# An antibody Fv against a cofactor biosynthesis protein

The starting design was an antibody Fv lying across a strand, loop and helix of its target, a dinitrogenase iron-molybdenum cofactor biosynthesis domain-containing protein from Eubacteriales. All structures and outcomes here are unverified predictions from a structural model.

Target sequence: MRIAVPSHNGDIYKSCANSRQFMIFEVEDERVVSIEKRYSFIKKPEAVADLLYEYNVSVLICNDIGSRTRKAIRDHHIELIPGVIGEVNDAVIRYLSGERIGVPEYMYTCFNDEN

Starting design: VH: EVQLQESGPSLVKPSQTLSLTCSVTGDSVTKKSWSWIRKFPGNKLEYMGYITKRGNTYYHPSLKSRISITRDTSKNQYYLQLNSVTTEDTATYYCARGQLDYWGQGTSVTVSS VL: DIVLTQSPATLSVTPGDSVSLSCRASQSVMGFLHWYQQKSHESPRLLIKYAKRLESGIPSRFSGSGSGTDFTLSINSVETEDFGMYFCQQDLGYKLTFGGGTKLEIK

A model of the two together, with the target as the first chain:
């Protein structure tokens, strides 16, 4: 499976739709087997979901996510974990360890369609 | 409770193939990944390779030409074959669950003429 | 290959001492580093995964720290059952490797 995290300098980027970079973690049997960076030049928030789907991403870990992007992510059946702050690698390790991460309330209080 | 047990010969001649079996109880060889590790005289550990729950295999590059890991789902067992052994392959061999959280007891194998 | 260098090779202590064991990676393994204990005539036992996450059933006197290339296993107040070999292991990617080990022995 593949986990995507919007990233900047190894940290989770504030805004999912405005992120220029995603770190993509390839996971086999709960172990990270490769990590790659993919760059995004997307203008429309919902097109982030199409990009992640094209990369075979099944999980998105992010901080803020706007309503249009959130809907598009769910429509592609990508698992969404919002409201995560800090280092990208730490977030992925915590997720793989079975820790519940993120803040579900961020999905309802965020207006990050403003970028 | 998850248990793993290695079985096979304790003595193998140079140039022969070492064949070991790991019998798994308390878990399924098709639901996890499963590894082979060896410990040389002098307490050095070497990760040899693993087989995934889907049956794909990954081997340490230094062994890739000589190693084979397979499984038999009906017996809930997985296997190590190491071809063309030398005295440098003398070690204690362990099977382990993919995250190395459960290990077998180990089996001592000597390669000698 | 990622080489893991453990130091010291041997550490002689009295029960009740607190100790730190070092593992240094030749390149960053981020947090994908794990610690094992192996006592005489026993199989290796997982102590800590992902540098600092204590495995279930391991006493709280064990702890881990570090990221990237420099990692430490700490034992607060060594008990007689703690003597034996300690190994670090990294699993970033397909090329899993072990360190050379540190022997913890009674002074």
């Amino acid at each position: 499976m593949r986990i995507a995290v919007p990233s900047h300098n190894g940290d989770i980027y504030k805004s999912c739709a405005n992120s220029r970079q995603f770190m993509i973690f390839e996971v086999e049997d709960e172990r990270v087997v490769s990590i790659e960076k993919r760059y995004s030049f997307i203008k429309k928030p919902e097109a982030v979901a199409d990009l992640l789907y094209e990369y075979n991403v099944s999980v998105l870990i992010c901080n803020d996510i706007g309503s249009r992007t959130r809907k598009a992510i769910r429509d592609h059946h990508i698992e969404l974990i919002p409201g995560v702050i800090g280092e990208v690698n730490d977030a992925v390790i915590r997720y793989l360890s079975g820790e519940r991460i993120g803040v579900p309330e961020y999905m309802y209080t965020c207006f990050n369609d403003e970028n | 409770e998850v248990q793993l047990q290695e079985s096979g010969p304790s003595l193998v001649k140079p140039s022969q193939t070492l064949s070991l079996t790991c019998s798994v109880t308390g878990d399924s060889v098709t639901k996890k990944s499963w590894s082979w590790i060896r410990k040389f005289p002098g307490n050095k550990l070497e990760y040899m390779g693993y087989i995934t729950k889907r049956g794909n295999t990954y081997y340490h590059p230094s062994l890739k030409s000589r190693i084979s890991i397979t499984r038999d789902t009906s017996k809930n067992q997985y296997y190590l074959q190491l071809n063309s052994v030398t005295t440098e392959d003398t070690a204690t061999y362990y099977c382990a669950r993919g995250q190395l959280d459960y290990w077998g007891q180990g089996t001592s194998v000597t390669v000698s003429s | 290959d990622i080489v893991l260098t453990q130091s010291p090779a041997t550490l002689s202590v009295t029960p009740g001492d607190s100790v730190s064991l070092s593992c240094r990676a030749s390149q960053s393994v981020m947090g994908f580093l794990h610690w094992y204990q192996q006592k005489s005539h026993e199989s290796p036992r997982l102590l800590i995964k992902y540098a600092k996450r204590l495995e279930s059933g391991i006493p709280s006197r064990f702890s881990g720290s570090g990221s990237g290339t420099d990692f430490t296993l700490s034992i607060n107040s060594v008990e007689t059952e703690d003597f034996g070999m300690y190994f670090c292991q990294q699993d970033l990617g397909y090329k899993l490797t072990f360190g050379g080990g540190t022997k913890l022995e009674i002074k």

Numbering is sequential along each chain, with no antibody scheme applied. Binder residues are marked heavy or light, and all others belong to the target.

The heavy chain met the loop at Asp29 and Glu30, and neighbouring Arg31. The light chain covered Val32, Val33 and Ile35 on the strand, and Asn89 and Ile93 on the helix. Each variant was compared with the parent, the best design up to that point.

## Light arginine 53 to tyrosine

Light Arg53, in CDR-L2, formed a salt bridge with Glu99 while lying against the like-charged Arg94. At first pass, the swap seemed to hurt predicted binding badly. The variant could not be placed reliably, perhaps because this pose depended on the salt bridge.

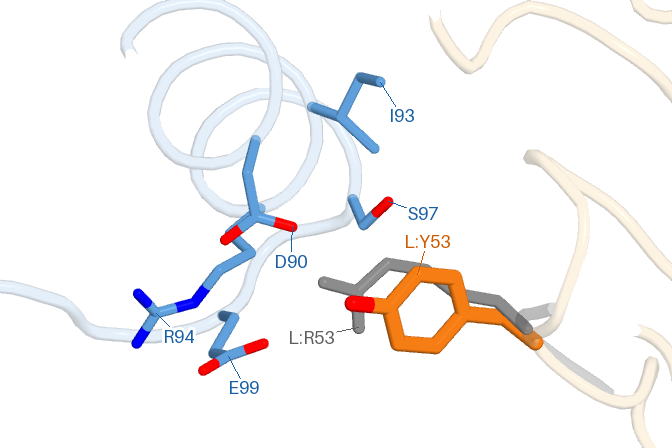
Light arginine 53 (gray) to tyrosine (orange), laid onto the parent's pose, with target Asp90, Arg94 and Glu99 in blue. Only one of the repeated predictions is pictured each time, with dashes for its possible hydrogen bonds; some don't hold up in repeat predictions, and the text doesn't count them.

## Light methionine 30 to tyrosine

Light Met30, in CDR-L1, rested on Ile35 and Asn89. Carrying tyrosine, the variant was predicted to bind more strongly, and it became the parent.

The ring kept the Ile35 contact. Light Asp91 gained a backbone hydrogen bond to Arg31 and light Leu92 reached Val32, while light Tyr50 lost its bond to the Glu30 backbone. The stiffer side chain may have seated CDR-L3 better along the strand.

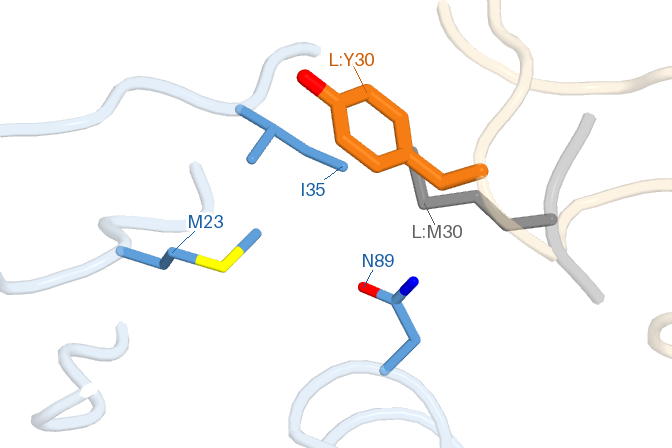
Light methionine 30 to tyrosine, with target Met23, Ile35 and Asn89.

## Heavy glycine 98 to asparagine

Heavy Gly98, in CDR-H3, had no consistent target contact. When asparagine was modeled, the complex was greatly destabilized, and no dependable pose emerged. Glycine allows tight turns, which this short loop may have needed.

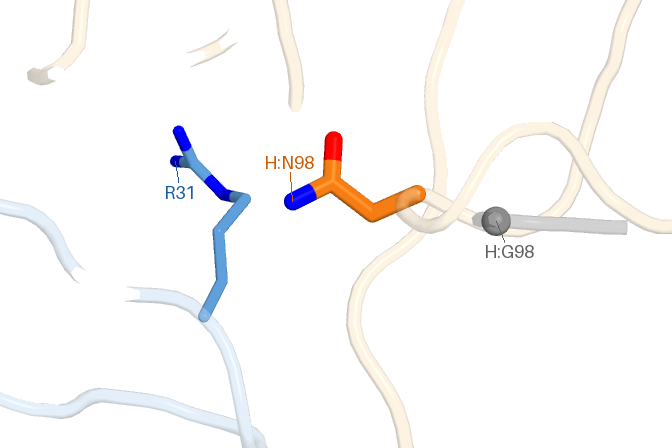
Heavy glycine 98 to asparagine, with target Arg31.

## Light tyrosine 94 to arginine

Light Tyr94, in CDR-L3, hydrogen-bonded to Glu28 and lay against it and Val33. Arginine was a predicted improvement on the parent and was carried forward.

It made a salt bridge with Glu28 and still touched Val33. Its charged tip probably suited the carboxylate better than a hydroxyl did, while its stem preserved the nonpolar contact.

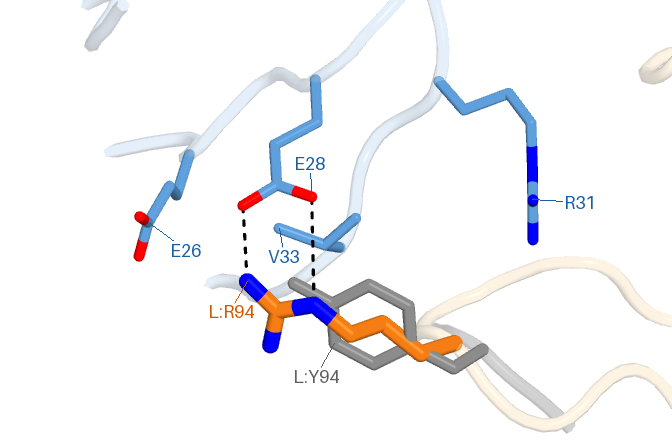
Light tyrosine 94 to arginine, with target Glu28 and Val33.

## Heavy glycine 98 to asparagine

In the current parent, heavy Gly98 just grazed Arg31. Here asparagine tended to worsen predicted binding sharply.

It hydrogen-bonded to Arg31, but the pose shifted. Heavy Ser33 and heavy Tyr58 gained bonds to the target loop, while heavy Lys53 came off Asp29 and light Arg94 off Val33. The new hydrogen bonds apparently did not repay the disturbed fit.

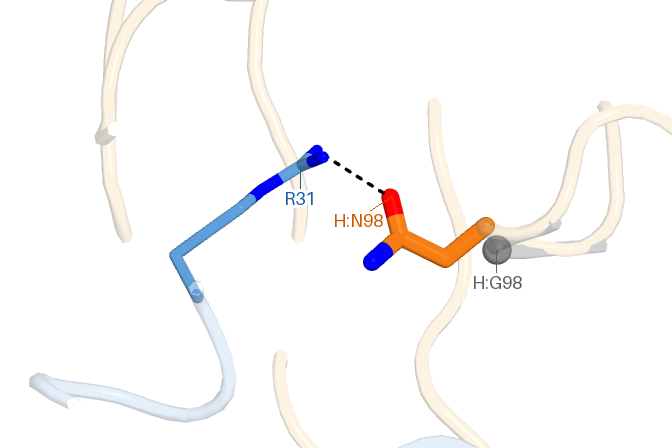
Heavy glycine 98 to asparagine, with the parent laid onto the new pose and target Arg31 shown.

## Light glycine 31 to valine and light arginine 53 to tyrosine

Light Gly31 skimmed Asn89 and Ile93. Light Arg53 by now only brushed Asp90, Ile93 and Arg94. The pair seemed to help predicted binding, and both swaps entered the parent.

Light Val31 settled against Asn89, light Tyr53 hydrogen-bonded to Asp90, and heavy Lys53 gained a salt bridge with Glu30. Neither swap could be credited alone. Tyrosine may have been tolerated this time because the arginine no longer had a Glu99 bridge to lose.

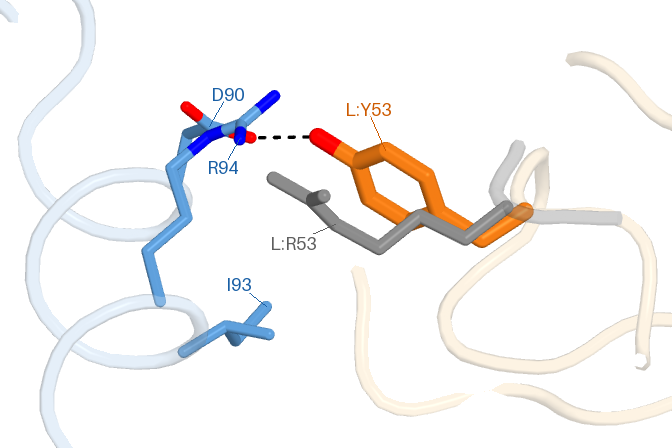
Light arginine 53 to tyrosine, with target Asp90, Ile93 and Arg94.

## Heavy tyrosine 58 to alanine and light valine 31 to serine

Heavy Tyr58, in CDR-H2, lightly touched Glu28, and light Val31 leaned on Asn89. With both swaps, the variant was expected to be a far weaker binder, and its placement was uncertain. Losing nonpolar bulk against the helix may have mattered, but so may losing the heavy-chain ring.

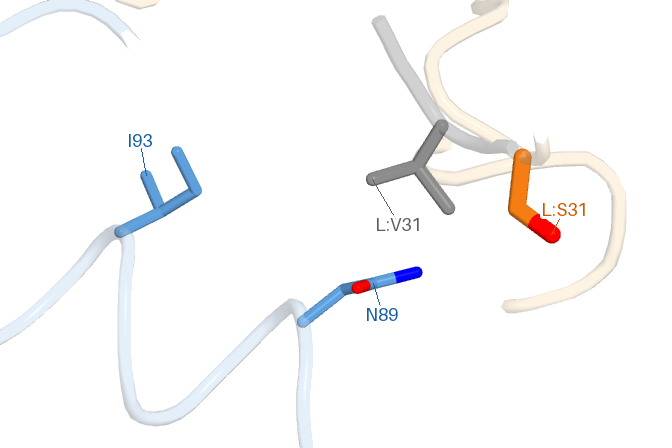
Light valine 31 to serine, with target Asn89 and Ile93.

## Heavy glycine 98 to asparagine

Heavy Gly98 still sat at the edge of Arg31. When asparagine was modeled in this parent, the complex was destabilized.

The side chain only grazed Arg31. Heavy Thr52 gained contact with Asp29, but heavy Lys53 lost its backbone hydrogen bond there. Asparagine had now fared worse in each background, consistent with a need for glycine's small size or flexibility.

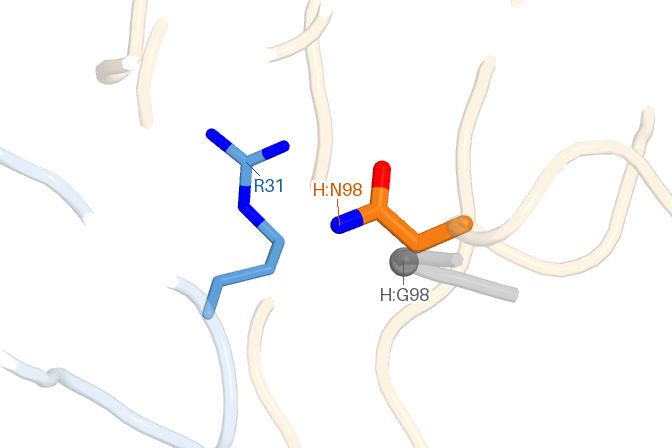
Heavy glycine 98 to asparagine, with target Arg31.

## Heavy threonine 52 to glycine

Heavy Thr52, in CDR-H2, made glancing contact with Glu28 and Asp29. Glycine was a predicted regression from the parent.

It kept only a faint touch on Asp29. Light Asp91 lost its backbone bond to Arg31, and light Arg94 left Val33. Threonine may have steadied the fit more than its own contacts suggested.

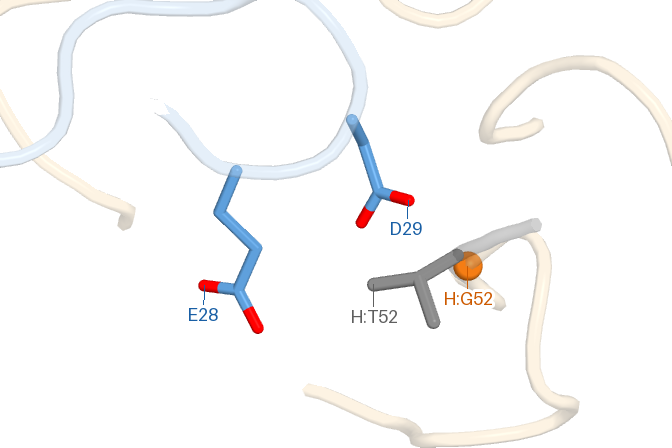
Heavy threonine 52 to glycine, with target Glu28 and Asp29.

## Heavy serine 33 to alanine and light phenylalanine 32 to tyrosine

Heavy Ser33, in CDR-H1, rested on Asp29, and light Phe32 lay against Val32, Ile35 and Ile93. Together the swaps tended to improve predicted binding, and both were kept.

Light Tyr32 retained those nonpolar contacts and hydrogen-bonded to Asn89, which light Tyr30 now also touched. Heavy Ala33 hardly reached Asp29, and light Gly93 lost its backbone pairing with Val32. Adding a hydroxyl to a well-seated ring was a plausible source of the gain, though it was not tested alone.

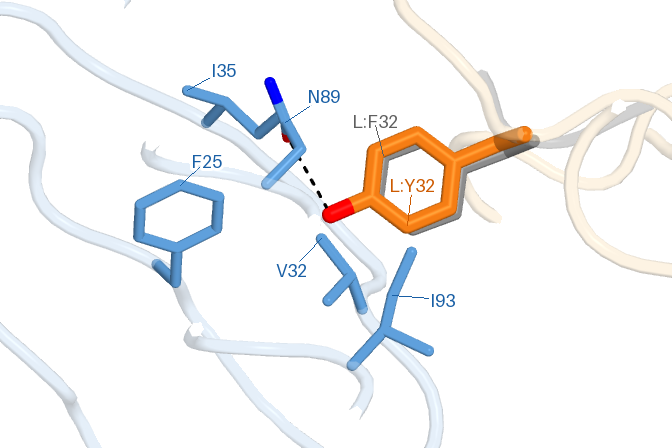
Light phenylalanine 32 to tyrosine, with target Val32, Ile35, Asn89 and Ile93.

## Light tyrosine 30 to aspartate and light arginine 94 to tyrosine

Light Tyr30 covered Met23, Ile35 and Asn89, while light Arg94 bridged to Glu28 and touched Val33. These swaps appeared to hurt predicted binding severely.

Light Asp30 kept Ile35 and hydrogen-bonded to Asn89, but lost Met23. Light Tyr94 reduced the salt bridge to a hydrogen bond. Light Tyr32 lost its bond to Asn89, and heavy Lys53 left Asp29. A new bridge from light Lys52 to Glu87 apparently could not offset these losses.

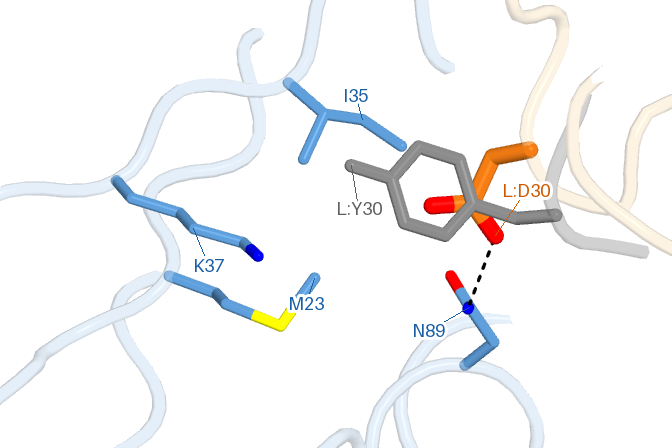
Light tyrosine 30 to aspartate, with target Met23, Ile35 and Asn89.

## Heavy lysine 53 to arginine

Heavy Lys53, in CDR-H2, lay against Asp29, made a backbone hydrogen bond with it, and formed a salt bridge with Glu30. Carrying arginine, the variant was predicted to bind about as well as the parent, which kept its lysine. Arginine reproduced every contact, suggesting that either long, positive side chain suited this acidic loop.

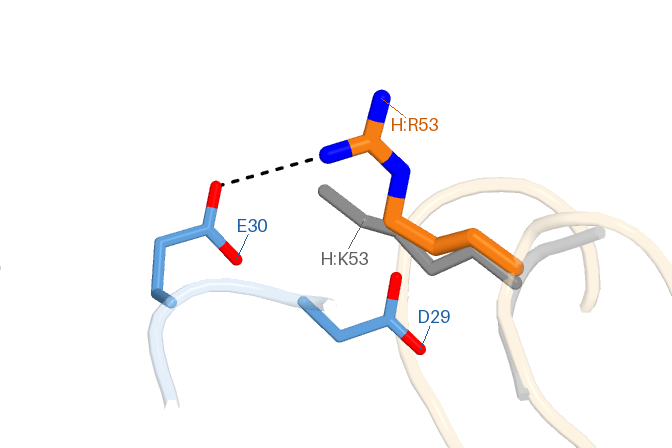
Heavy lysine 53 to arginine, with target Asp29 and Glu30.

## Light tyrosine 30 to serine and light glycine 93 to leucine

Light Tyr30 spanned Met23, Ile35 and Asn89, and light Gly93 bonded to Arg31 through its backbone. When both swaps were modeled, the complex was strongly destabilized.

Light Ser30 kept only a hydrogen bond to Asn89. Light Leu93 lost Arg31 and merely brushed Val33, and light Tyr32 lost packing against the helix. Either the missing ring or crowding in CDR-L3 could have been responsible.

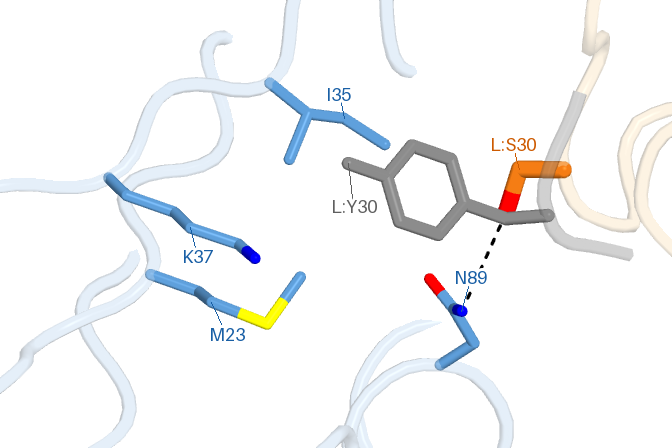
Light tyrosine 30 to serine, with target Met23, Ile35 and Asn89.

## Heavy lysine 53 to leucine and light glycine 93 to histidine

Heavy Lys53 held Asp29 and Glu30, and light Gly93 held Arg31. The variant was a large predicted step back from the parent.

Heavy Leu53 still touched Asp29 but made neither the hydrogen bond nor the salt bridge. Light His93, like leucine before it, gave up Arg31 for slight contact with Val33. Lost charge and added bulk may both have contributed.

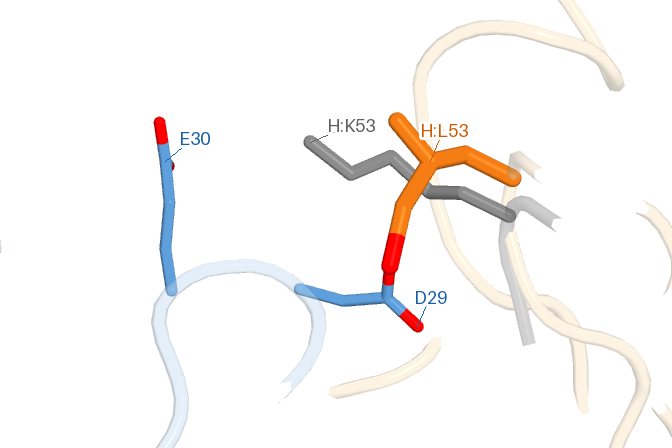
Heavy lysine 53 to leucine, with target Asp29 and Glu30.

## Light tyrosine 32 to asparagine and light arginine 94 to leucine

Light Tyr32 lay among Val32, Ile35, Asn89 and Ile93, and light Arg94 paired with Glu28. This combination tended to worsen predicted binding greatly, leaving no trustworthy pose. Asparagine probably could not replace the ring's surface, and leucine could not form a salt bridge, but their shares were unresolved.

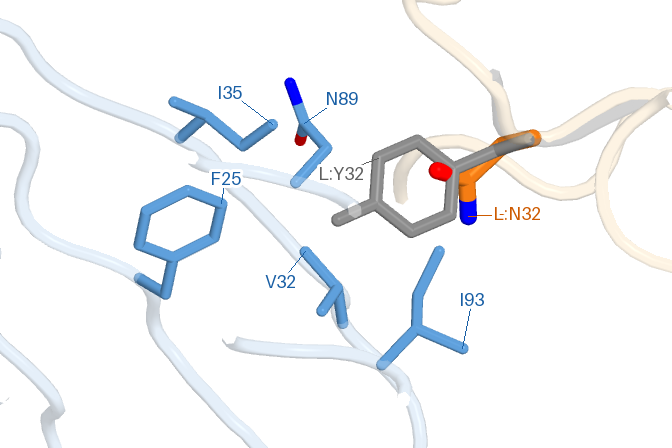
Light tyrosine 32 to asparagine, laid onto the parent's pose, with target Val32, Ile35, Asn89 and Ile93.

## Light tyrosine 32 to serine

Light Tyr32 contacted both strand and helix and hydrogen-bonded to Asn89. Serine alone seemed to hurt predicted binding heavily.

It made no lasting target contact. Light Tyr53 moved onto Ile93, but light Tyr30 left Asn89 and light Arg94 left Val33. A hydroxyl was apparently of little use without the ring to fill the space and carry it to the target.

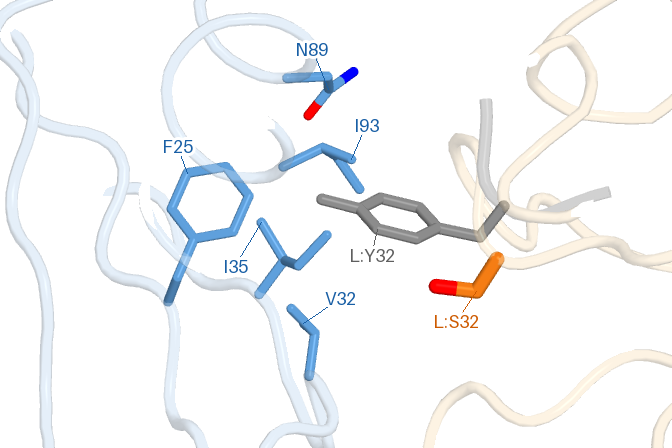
Light tyrosine 32 to serine, with target Val32, Ile35, Asn89 and Ile93.

## Light leucine 92 to glutamate

Light Leu92, in CDR-L3, sat against Ile35. With glutamate, the variant was expected to bind more weakly than the parent. The new side chain scarcely met Ile35, probably because a carboxylate prefers water to a hydrocarbon surface.

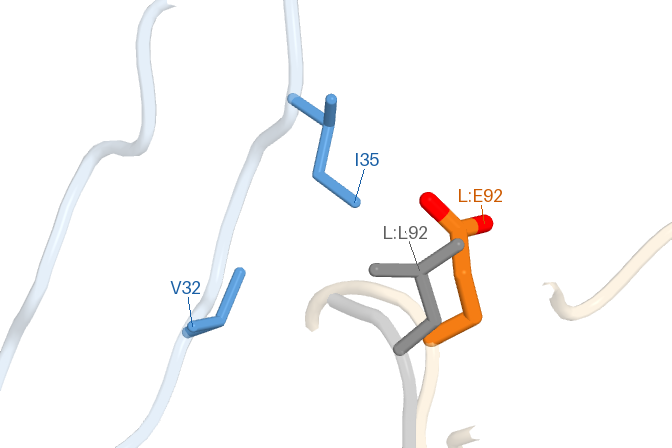
Light leucine 92 to glutamate, with target Val32 and Ile35.

## Heavy threonine 52 to aspartate and light arginine 94 to tyrosine

Heavy Thr52 now rested on Glu28, the salt-bridge partner of light Arg94. When this pair of swaps was modeled, the complex was destabilized.

Heavy Asp52 put negative charge beside Asp29, and heavy Lys53 lost its backbone bond there. Light Tyr94 kept Val33 but offered Glu28 only packing and a hydrogen bond. Both swaps plausibly matched this acidic patch less well.

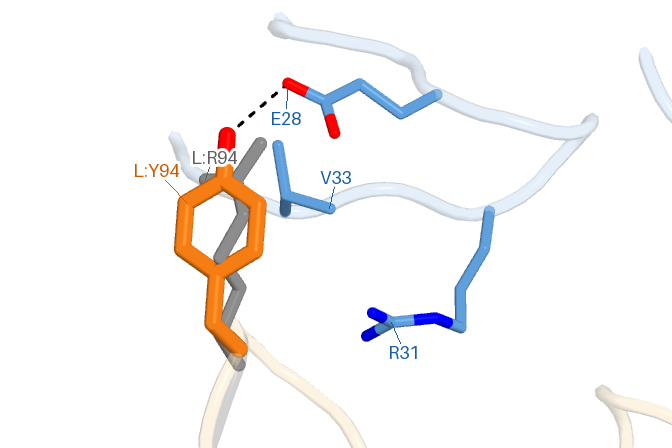
Light arginine 94 to tyrosine, with target Glu28, Arg31 and Val33.

## What this target wants from a binder

The best design carried heavy Ala33 and light Tyr30, Val31, Tyr32, Tyr53 and Arg94. It was predicted to bind far better than the start, with a confidently modeled interface.

Final design: VH: EVQLQESGPSLVKPSQTLSLTCSVTGDSVTKKAWSWIRKFPGNKLEYMGYITKRGNTYYHPSLKSRISITRDTSKNQYYLQLNSVTTEDTATYYCARGQLDYWGQGTSVTVSS VL: DIVLTQSPATLSVTPGDSVSLSCRASQSVYVYLHWYQQKSHESPRLLIKYAKYLESGIPSRFSGSGSGTDFTLSINSVETEDFGMYFCQQDLGRKLTFGGGTKLEIK

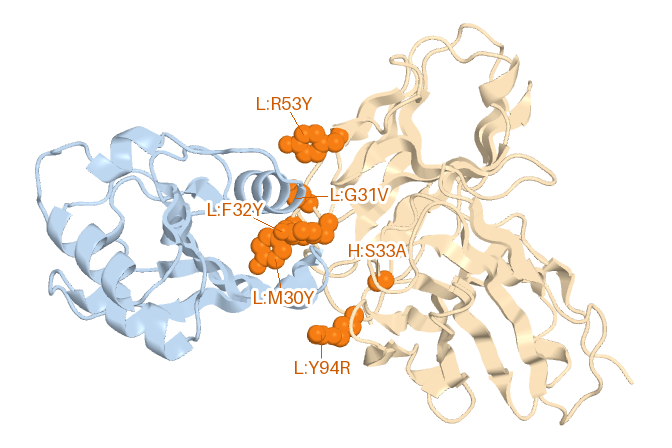
The final complex, with the target pale blue, the binder pale orange, and side chains changed from the start as orange spheres.

The predictions favored aromatic and nonpolar cover across the target's strand and helix. Tyrosine at light 30 covered Met23 and Ile35, and tyrosine at light 32 spanned Val32, Ile35 and Ile93 while bonding to Asn89. Light Val31, Tyr50 and Leu92 completed this surface. Light Tyr53 helped only as part of a pair and was not a firm contact in the final model.

At the acidic patch, they favored long, positive side chains: arginine at light 94 for Glu28, and lysine or arginine at heavy 53 for Glu30, with threonine retained at heavy 52. Arg31 was held by heavy Tyr50 and by backbone bonds involving light Asp91 and Gly93.

The predictions argued against small polar residues in place of the CDR-L1 rings, negative charge beside Ile35 or Asp29, asparagine at heavy 98, and bulk at light 93. Of these, the evidence was firmest for light 32, light 92 and heavy 98, where swaps were tested alone.